User: What surface does this 63-residue minibinder cover on its target, an Immunity protein 52 domain-containing protein?

Target: MDAHHLVPWFPAWGVRFSEPVKNVFSVVSIINEWRPSNRWMVLAYEAAASEVHLWTAWYSLRRSEASGDMVAKTPDAEFLRLISGTRQINKAFERAGIAIDDECAWIVMLPDSELGDDFGEFTIPLESYNDATEEGIRLIEHLGGSLMANRPTPTASGLRRIGSECLENANTSEIEDLFLSHLALSDLR

Starting binder: MENEFKIYSSKDLTEEDKERIKELAEGELEEGPKEVIKLAKESPKFLSFIFYFMDYYFKYVKN

Structure prediction before any mutation:
């Protein structure tokens, strides 16, 4: 019951589309055309549960990149896979990618920080956040959408979307735990 | 002064915590992650618990 540990903001920006998605490929094509690298991607809005969730998925991705053990061929696909809790890439896109009728999404930047061999610490330069924020806003403008102030929150519908589920009376903390378990178990198997 | 954000530090963990995390990483795959998440939620430094588990697993268990 002490003060909650402050988790740094994950580099992800909510976008509200000007209209519900009618064609997934159109949205993905815009991102692919204008993104600086494949470390920029779009994530289904309900697939992100919290800052802890996104940092944990990212950390798993970076460790797999460093060890050469990624299941997917690219970091954006691997991030979707980890959140989706599956080894099947097509299911990863179905679960954690955007879909027809989606009204919102996350524009995500996957930091490429180097991981050392020690169990020391990781930091992110503030300038990297500022640079990423400017690029995230630019990508949202290309989509014709608007930037949202919201941060990721766990929902039962989000759990179902990524291929998991919870009891009807699960609270927010219990739902977040299930997002984290879904991610952690899939990577550690 | 505030040029960077700290994401993770193993120095946030006691030696007892580290030993428990190593035991969980070397144990049953389905139970280890669940138990480390539980431990992490009892601490104000829960990214450090999760990341230490992942570091240990990838370095000493997966290989």
């Amino acid at each position: 019951m002490d003060a909650h540990h402050l988790v740094p903001w994950f580099p992800a920006w909510g976008v509200r589309f000007s209209e519900p998605v009618k064609n997934v490929f159109s949205v993905v094509s815009i991102i692919n055309e204008w993104r600086p690298s494949n470390r920029w991607m779009v994530l289904a809005y309900e697939a992100a549960a919290s800052e802890v969730h996104l940092w944990t998925a990212w950390y798993s991705l970076r460790r797999s990149e460093a060890s050469g053990d990624m299941v997917a061929k690219t970091p954006d696909a691997e991030f979707l896979r980890l959140i989706s809790g599956t080894r099947q890439i097509n299911k990863a896109f179905e679960r954690a990618g955007i879909a027809i009728d989606d009204e919102c999404a996350w524009i995500v930047m996957l930091p490429d920080s180097e991981l050392g061999d020690d169990f020391g610490e990781f930091t992110i330069p503030l300038e990297s956040y500022n640079d990423a924020t400017e690029e995230g806003i630019r990508l949202i403008e290309h989509l014709g959408g608007s930037l949202m102030a919201n941060r990721p929150t766990p929902t039962a519908s989000g759990l179902r979307r990524i291929g998991s589920e919870c009891l009807e009376n699960a609270n927010t903390s219990e739902i977040e735990d299930l997002f984290l378990s879904h991610l952690a178990l899939s990577d550690l198997r | 002064m505030e040029n960077e954000f700290k994401i993770y530090s193993s120095k946030d963990l006691t030696e007892e915590d580290k030993e428990r995390i190593k035991e969980l990483a070397e144990g049953e795959l389905e139970e280890g992650p669940k138990e480390v998440i539980k431990l992490a939620k009892e601490s104000p430094k829960f990214l450090s618990f999760i990341f230490y588990f992942m570091d240990y697993y990838f370095k000493y268990v997966k290989n």

Advisor: It covers an exposed strand edge and the helical surfaces nearby. The binder's first strand pairs with the target strand around F122 and I124. Its second helix follows the target's C-terminal stretch from S173 to R189, and its third lies across target V52, W55, Y59 and R63. All structures and outcomes here are computed, not measured.

User: What does F5I do in the binder's strand?

Advisor: The predicted effect is neutral. Isoleucine keeps phenylalanine's backbone hydrogen bond to target I124 and its contacts with L126 and Y129, and also reaches P8. An aromatic ring seems unnecessary here. The starting design remains the best so far.

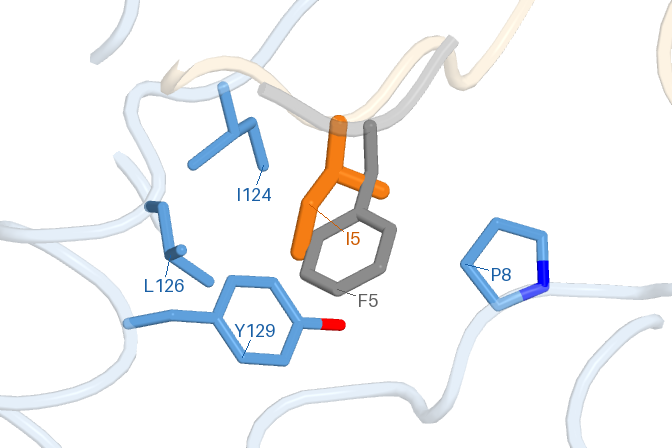
F5I near target P8, I124, L126 and Y129, with the old side chain gray, the new one orange and target residues blue. In every panel, a dashed line is a polar contact in that particular model; the text follows the consensus of the predictions, so the two can differ.

User: And F51L, in the third helix?

Advisor: This mutant is predicted to be about level, so F51 stays. Phenylalanine spans target W55, T56 and Y59, whereas the smaller leucine reaches only Y59. The contacts do not explain why that loss is tolerated.

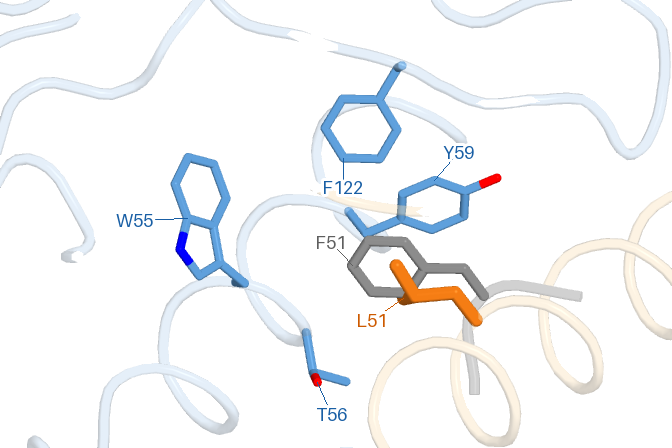
F51L beside target W55, T56 and Y59.

User: What about removing a hydroxyl with Y8F?

Advisor: The prediction hardly moves, and the mutation is not kept. Both residues lie against target F122 and hydrogen-bond to its backbone. Phenylalanine also meets target Y59, F119 and E121, with no evident benefit.

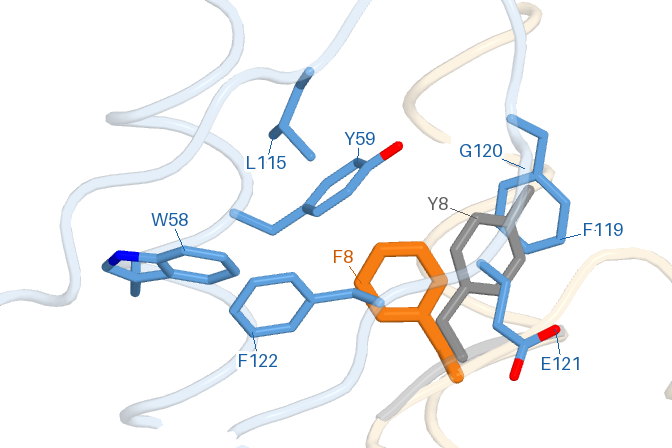
Y8F among target Y59, F119, E121 and F122.

User: How does E4I+F5V fare?

Advisor: Its predicted effect is neutral, so neither mutation is retained. Binder I4 still touches target T123 but cannot make glutamate's hydrogen bond. Binder V5 trades target L126 for P8, while keeping Y129 and the backbone pairing with I124.

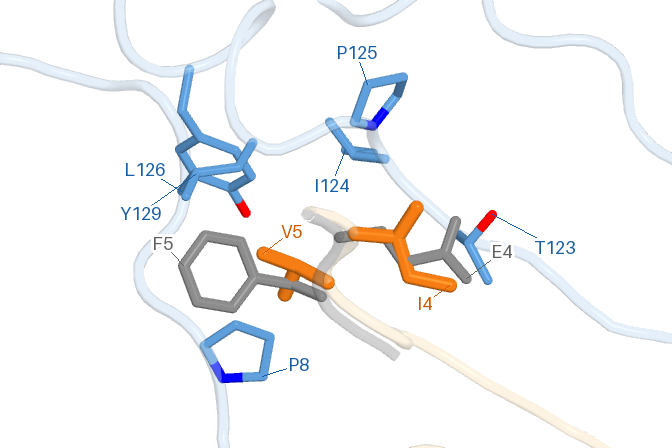
E4I+F5V with target P8, T123, I124, L126 and Y129.

User: And F46H+K62R?

Advisor: No real change is predicted, and the starting design stands. Histidine rests against target V52 as phenylalanine does. Binder K62 has no lasting target contact, and arginine there only grazes target L188.

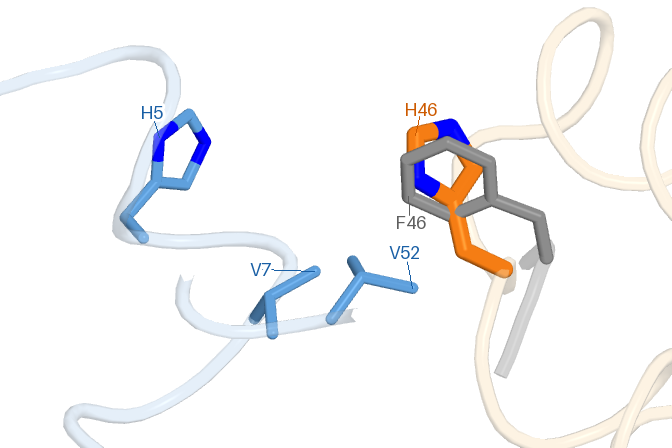
F46H near target H5, V7 and V52.

User: What happens with P33V in the second helix?

Advisor: The predicted effect is positive, making this the best design so far. Proline contacts target A184, L185 and L188. Valine sits against S181 and A184, and binder L29 gains target L185. Valine restores the backbone NH that proline lacks while staying small and nonpolar, which may help the helix settle against this surface.

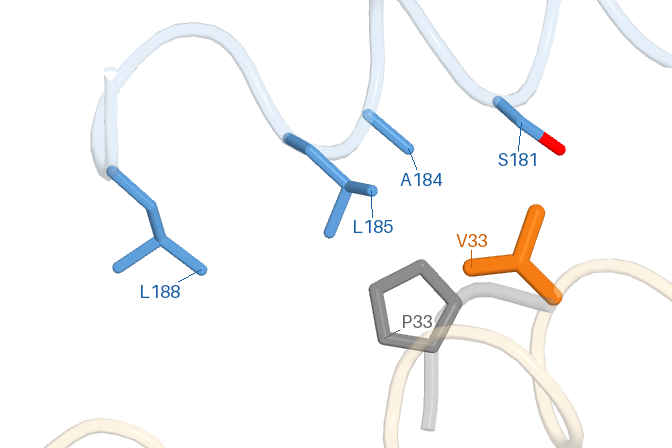
P33V facing target S181, A184, L185 and L188.

User: With V33 in place, what does K6F do?

Advisor: It comes out neutral in the prediction, so K6 stays. Lysine lies along target T123, whereas phenylalanine only brushes F122 and T123. The ring apparently finds little to bury itself against.

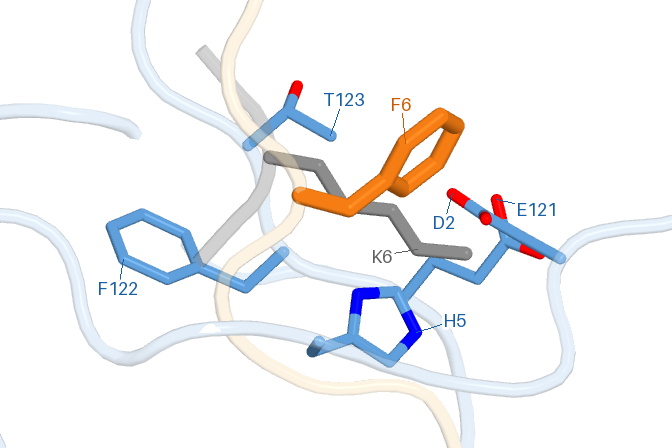
K6F beside target F122 and T123.

User: What about E30H+K41Q?

Advisor: The predicted effect is strongly negative, and the pair is dropped. In the best design so far, binder E30 forms a salt bridge with target R189, while binder K41 bridges to target E176 and D177 and hydrogen-bonds to S173. The mutant cannot be placed reliably, so its contacts are unknown. Losing complementary charges along the second helix is a plausible cause, but neither mutation can be blamed individually.

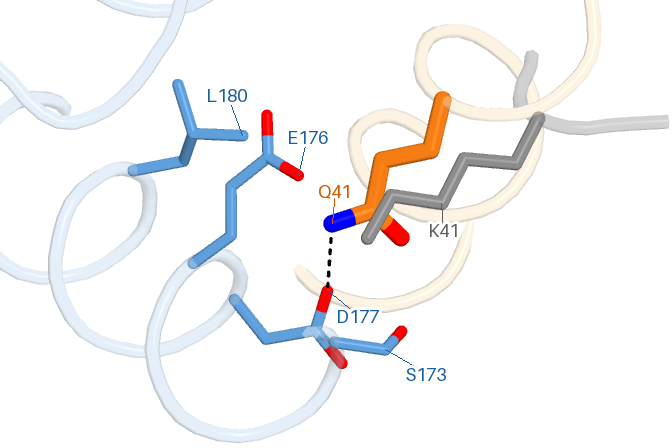
K41Q with target S173, E176 and D177.

User: How does F5L compare?

Advisor: Its computed effect is neutral, and it is set aside. Leucine keeps the contact with target P8 and the backbone bond to I124 but loses Y129. This position seems to accept several hydrophobic shapes.

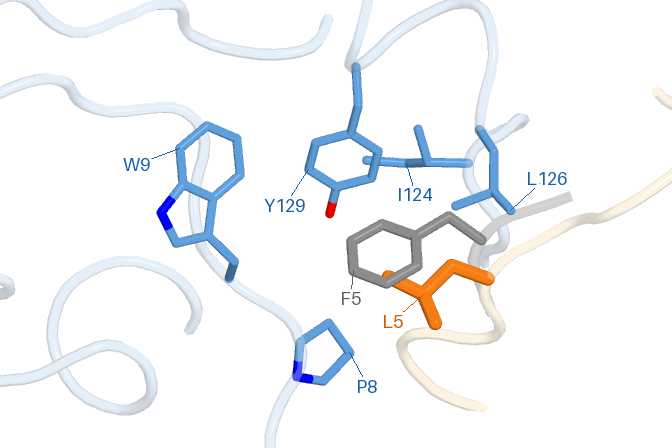
F5L near target P8, I124 and Y129.

User: And L47H, in the third helix?

Advisor: Here the predicted effect is negative, so leucine stays. It nestles among target V7, V52 and W55, whereas histidine only skims the valines. Elsewhere, binder S10 loses a backbone hydrogen bond with target G120. A polar ring probably suits this hydrophobic patch poorly.

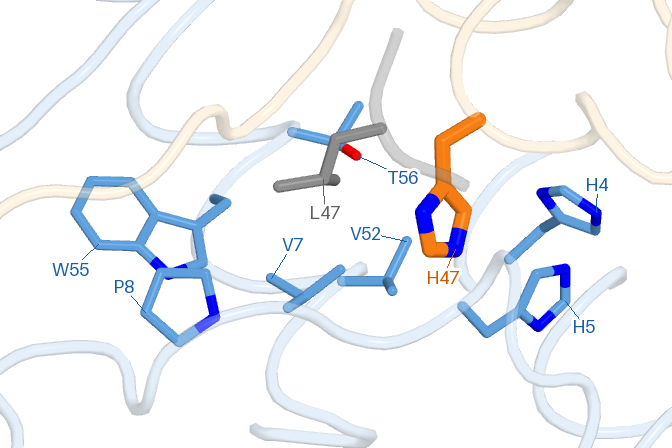
L47H among target V7, V52 and W55.

User: What does N3A+D55G do?

Advisor: The pair is predicted to make little difference and is not carried forward. Alanine preserves the backbone bond to target L126 and adds packing there. Glycine gives up aspartate's hydrogen bond to target Y59 and salt bridge with R63, while binder Y8 gains a hydrogen bond and packing with target F119. Gains may offset losses.

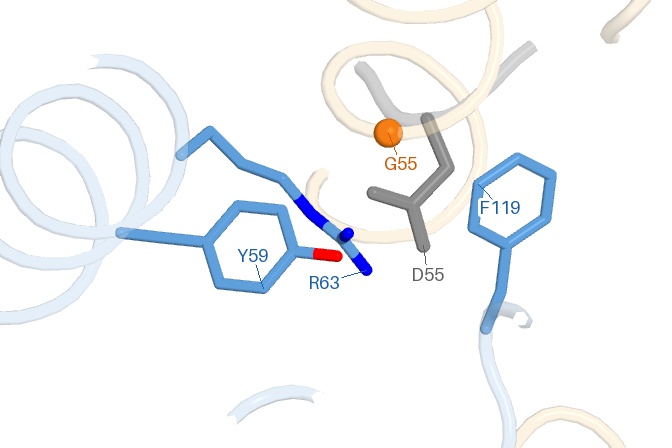
D55G near target Y59, R63 and F119.

User: And I7M+Y56S?

Advisor: The predicted effect is neutral, leaving the best design so far unchanged. Methionine reproduces isoleucine's contacts with target P8, W55, F122 and I124. Serine retains only a trace of tyrosine's contact with target F119.

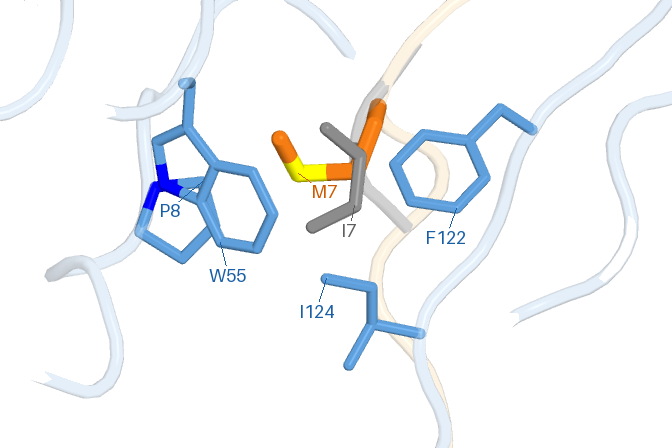
I7M among target P8, W55, F122 and I124.

User: What comes of F5I+K41R?

Advisor: A large positive effect is predicted, and this mutant becomes the best design so far. Binder I5 adds target L126 to the contacts with P8 and Y129. Binder R41 keeps lysine's salt bridges with target E176 and D177 and now lies against S173 and D177, though it loses the hydrogen bond to the S173 side chain. Arginine's broad charged group may suit these adjacent acids. The neutral result for F5I in the starting design points toward K41R, but no mutant tests it alone, so the gain belongs to the pair.

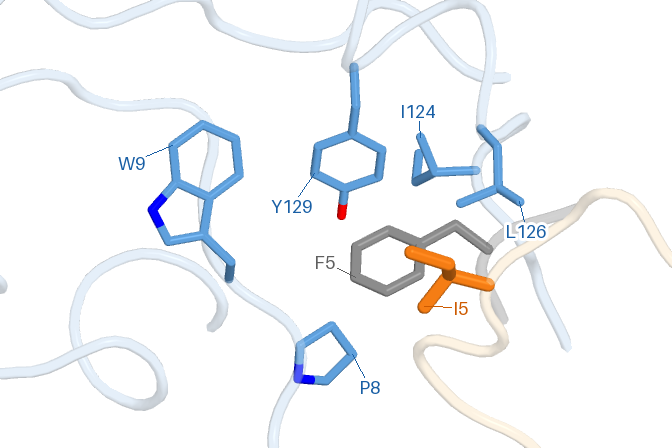
F5I with target P8, I124, L126 and Y129.

User: On that design, what does L47F do?

Advisor: Its predicted effect is strongly negative, and L47 is retained. Phenylalanine touches the same target residues, V7, V52 and W55, but binder F51 loses contact with W55. The larger ring may crowd the site, although the contacts alone do not explain so large a drop.

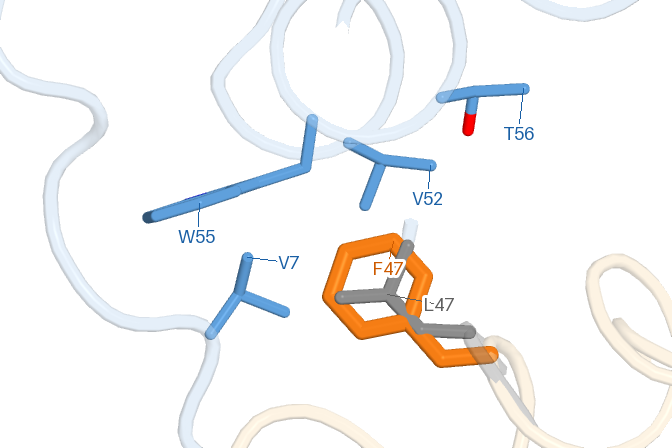
L47F beside target V7, V52, W55 and T56.

User: And F46P, next door?

Advisor: The effect is positive in the prediction, so P46 joins the best design so far. Phenylalanine contacts target H5, V52 and L180. Proline meets V7 instead, and binder R41 gains a hydrogen bond to target S173. Proline often fits well at the beginning of a helix, so it may help set the start of the third helix.

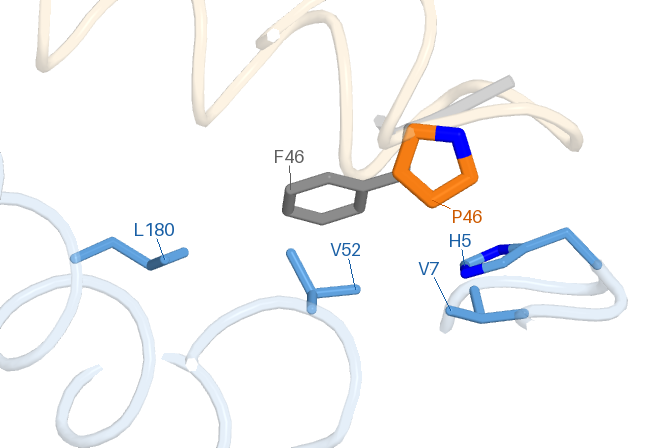
F46P near target H5, V7, V52 and L180.

User: What about E42F in the second helix?

Advisor: The predicted effect is neutral, and E42 stays. Neither side chain makes lasting contact with the target, so the added hydrophobic surface presumably goes unused.

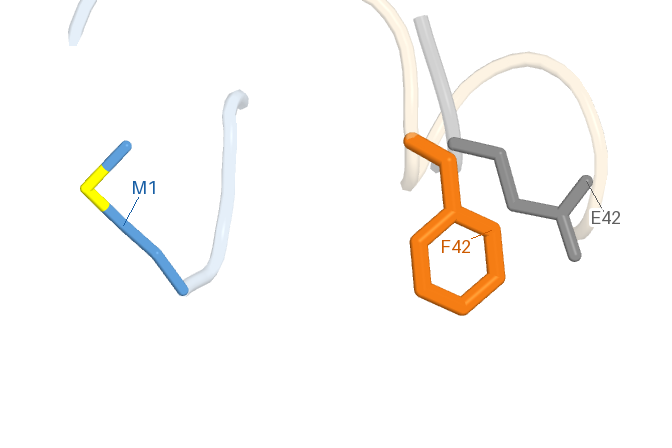
E42F with target M1.

User: How does L47V fare?

Advisor: The prediction shows a large negative effect, and the mutation is rejected. The mutant has no dependable bound arrangement to inspect. Valine is shorter and less favorable in helices, and may fail to reach into the patch formed by target V7, V52 and W55. Taken with histidine and phenylalanine, it suggests that this site needs leucine's shape as well as its hydrophobicity.

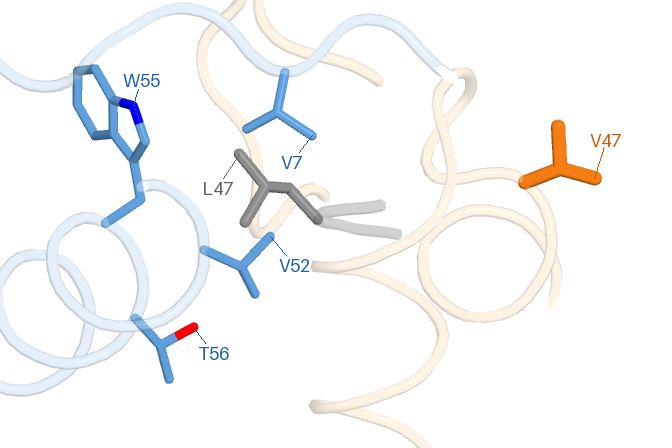
L47V laid onto the earlier design's pose, with target V7, V52 and W55.

User: And F58E+K59Q, late in the third helix?

Advisor: The predicted effect is positive, and both mutations are kept. Like phenylalanine, binder E58 lies against target R63, whose charge may suit it, though it also sits near the negatively charged target D187. Binder Q59 loses lysine's salt bridge with target D118 and makes no steady contact. Elsewhere, binder Y8 gains target Y59, F119 and E121, while binder Y56 and Y60 lose F119. These mixed changes do not clearly explain the gain or assign it to either mutation.

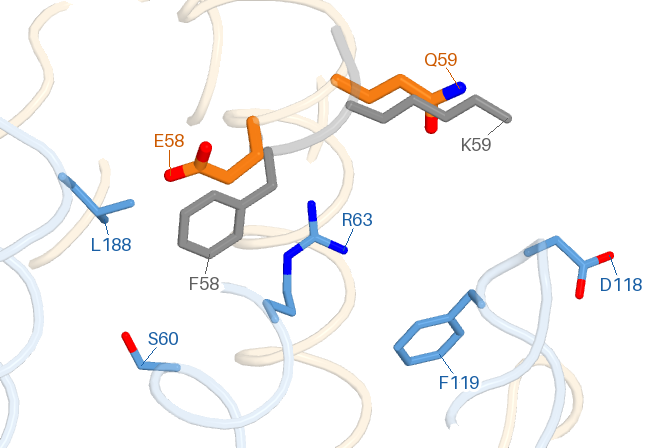
F58E+K59Q near target R63, D118 and F119.

User: Which design is best overall?

Advisor: The one carrying F5I+P33V+K41R+F46P+F58E+K59Q. It is predicted to be far better than the start, with a confidently modelled interface.

Its sequence is: MENEIKIYSSKDLTEEDKERIKELAEGELEEGVKEVIKLARESPKPLSFIFYFMDYYEQYVKN

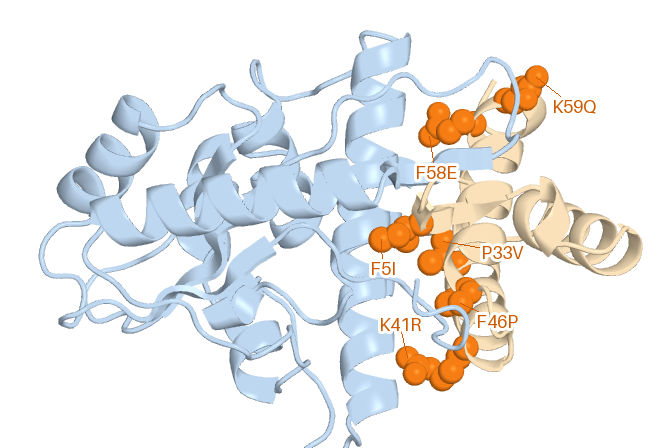
The whole final complex, with the target pale blue, the binder pale orange and side chains that differ from the start as orange spheres.

User: So what does this target want from a binder?

Advisor: The predictions favor a strand that pairs with the backbone of target F122 and I124, with hydrophobic side chains at binder positions 5 and 7, where the exact shape seems flexible.

On the second helix, they favor valine over proline at 33 and charges that complement the target: binder E30 opposite target R189, and a positive residue at 41, arginine in the best design, opposite target E176 and D177.

On the third helix, they favor proline at 46, leucine at 47 against target V7, V52 and W55, and binder E58 and Q59 together. Binder F51 and D55 cover the area around target Y59, though mutants replacing them hold level.

The changes to avoid are a polar, bulkier or shorter residue at binder position 47 and removing the charges at 30 and 41 together. Adding aromatic rings where they scarcely reach the target, as at 6 and 42, brings no predicted gain.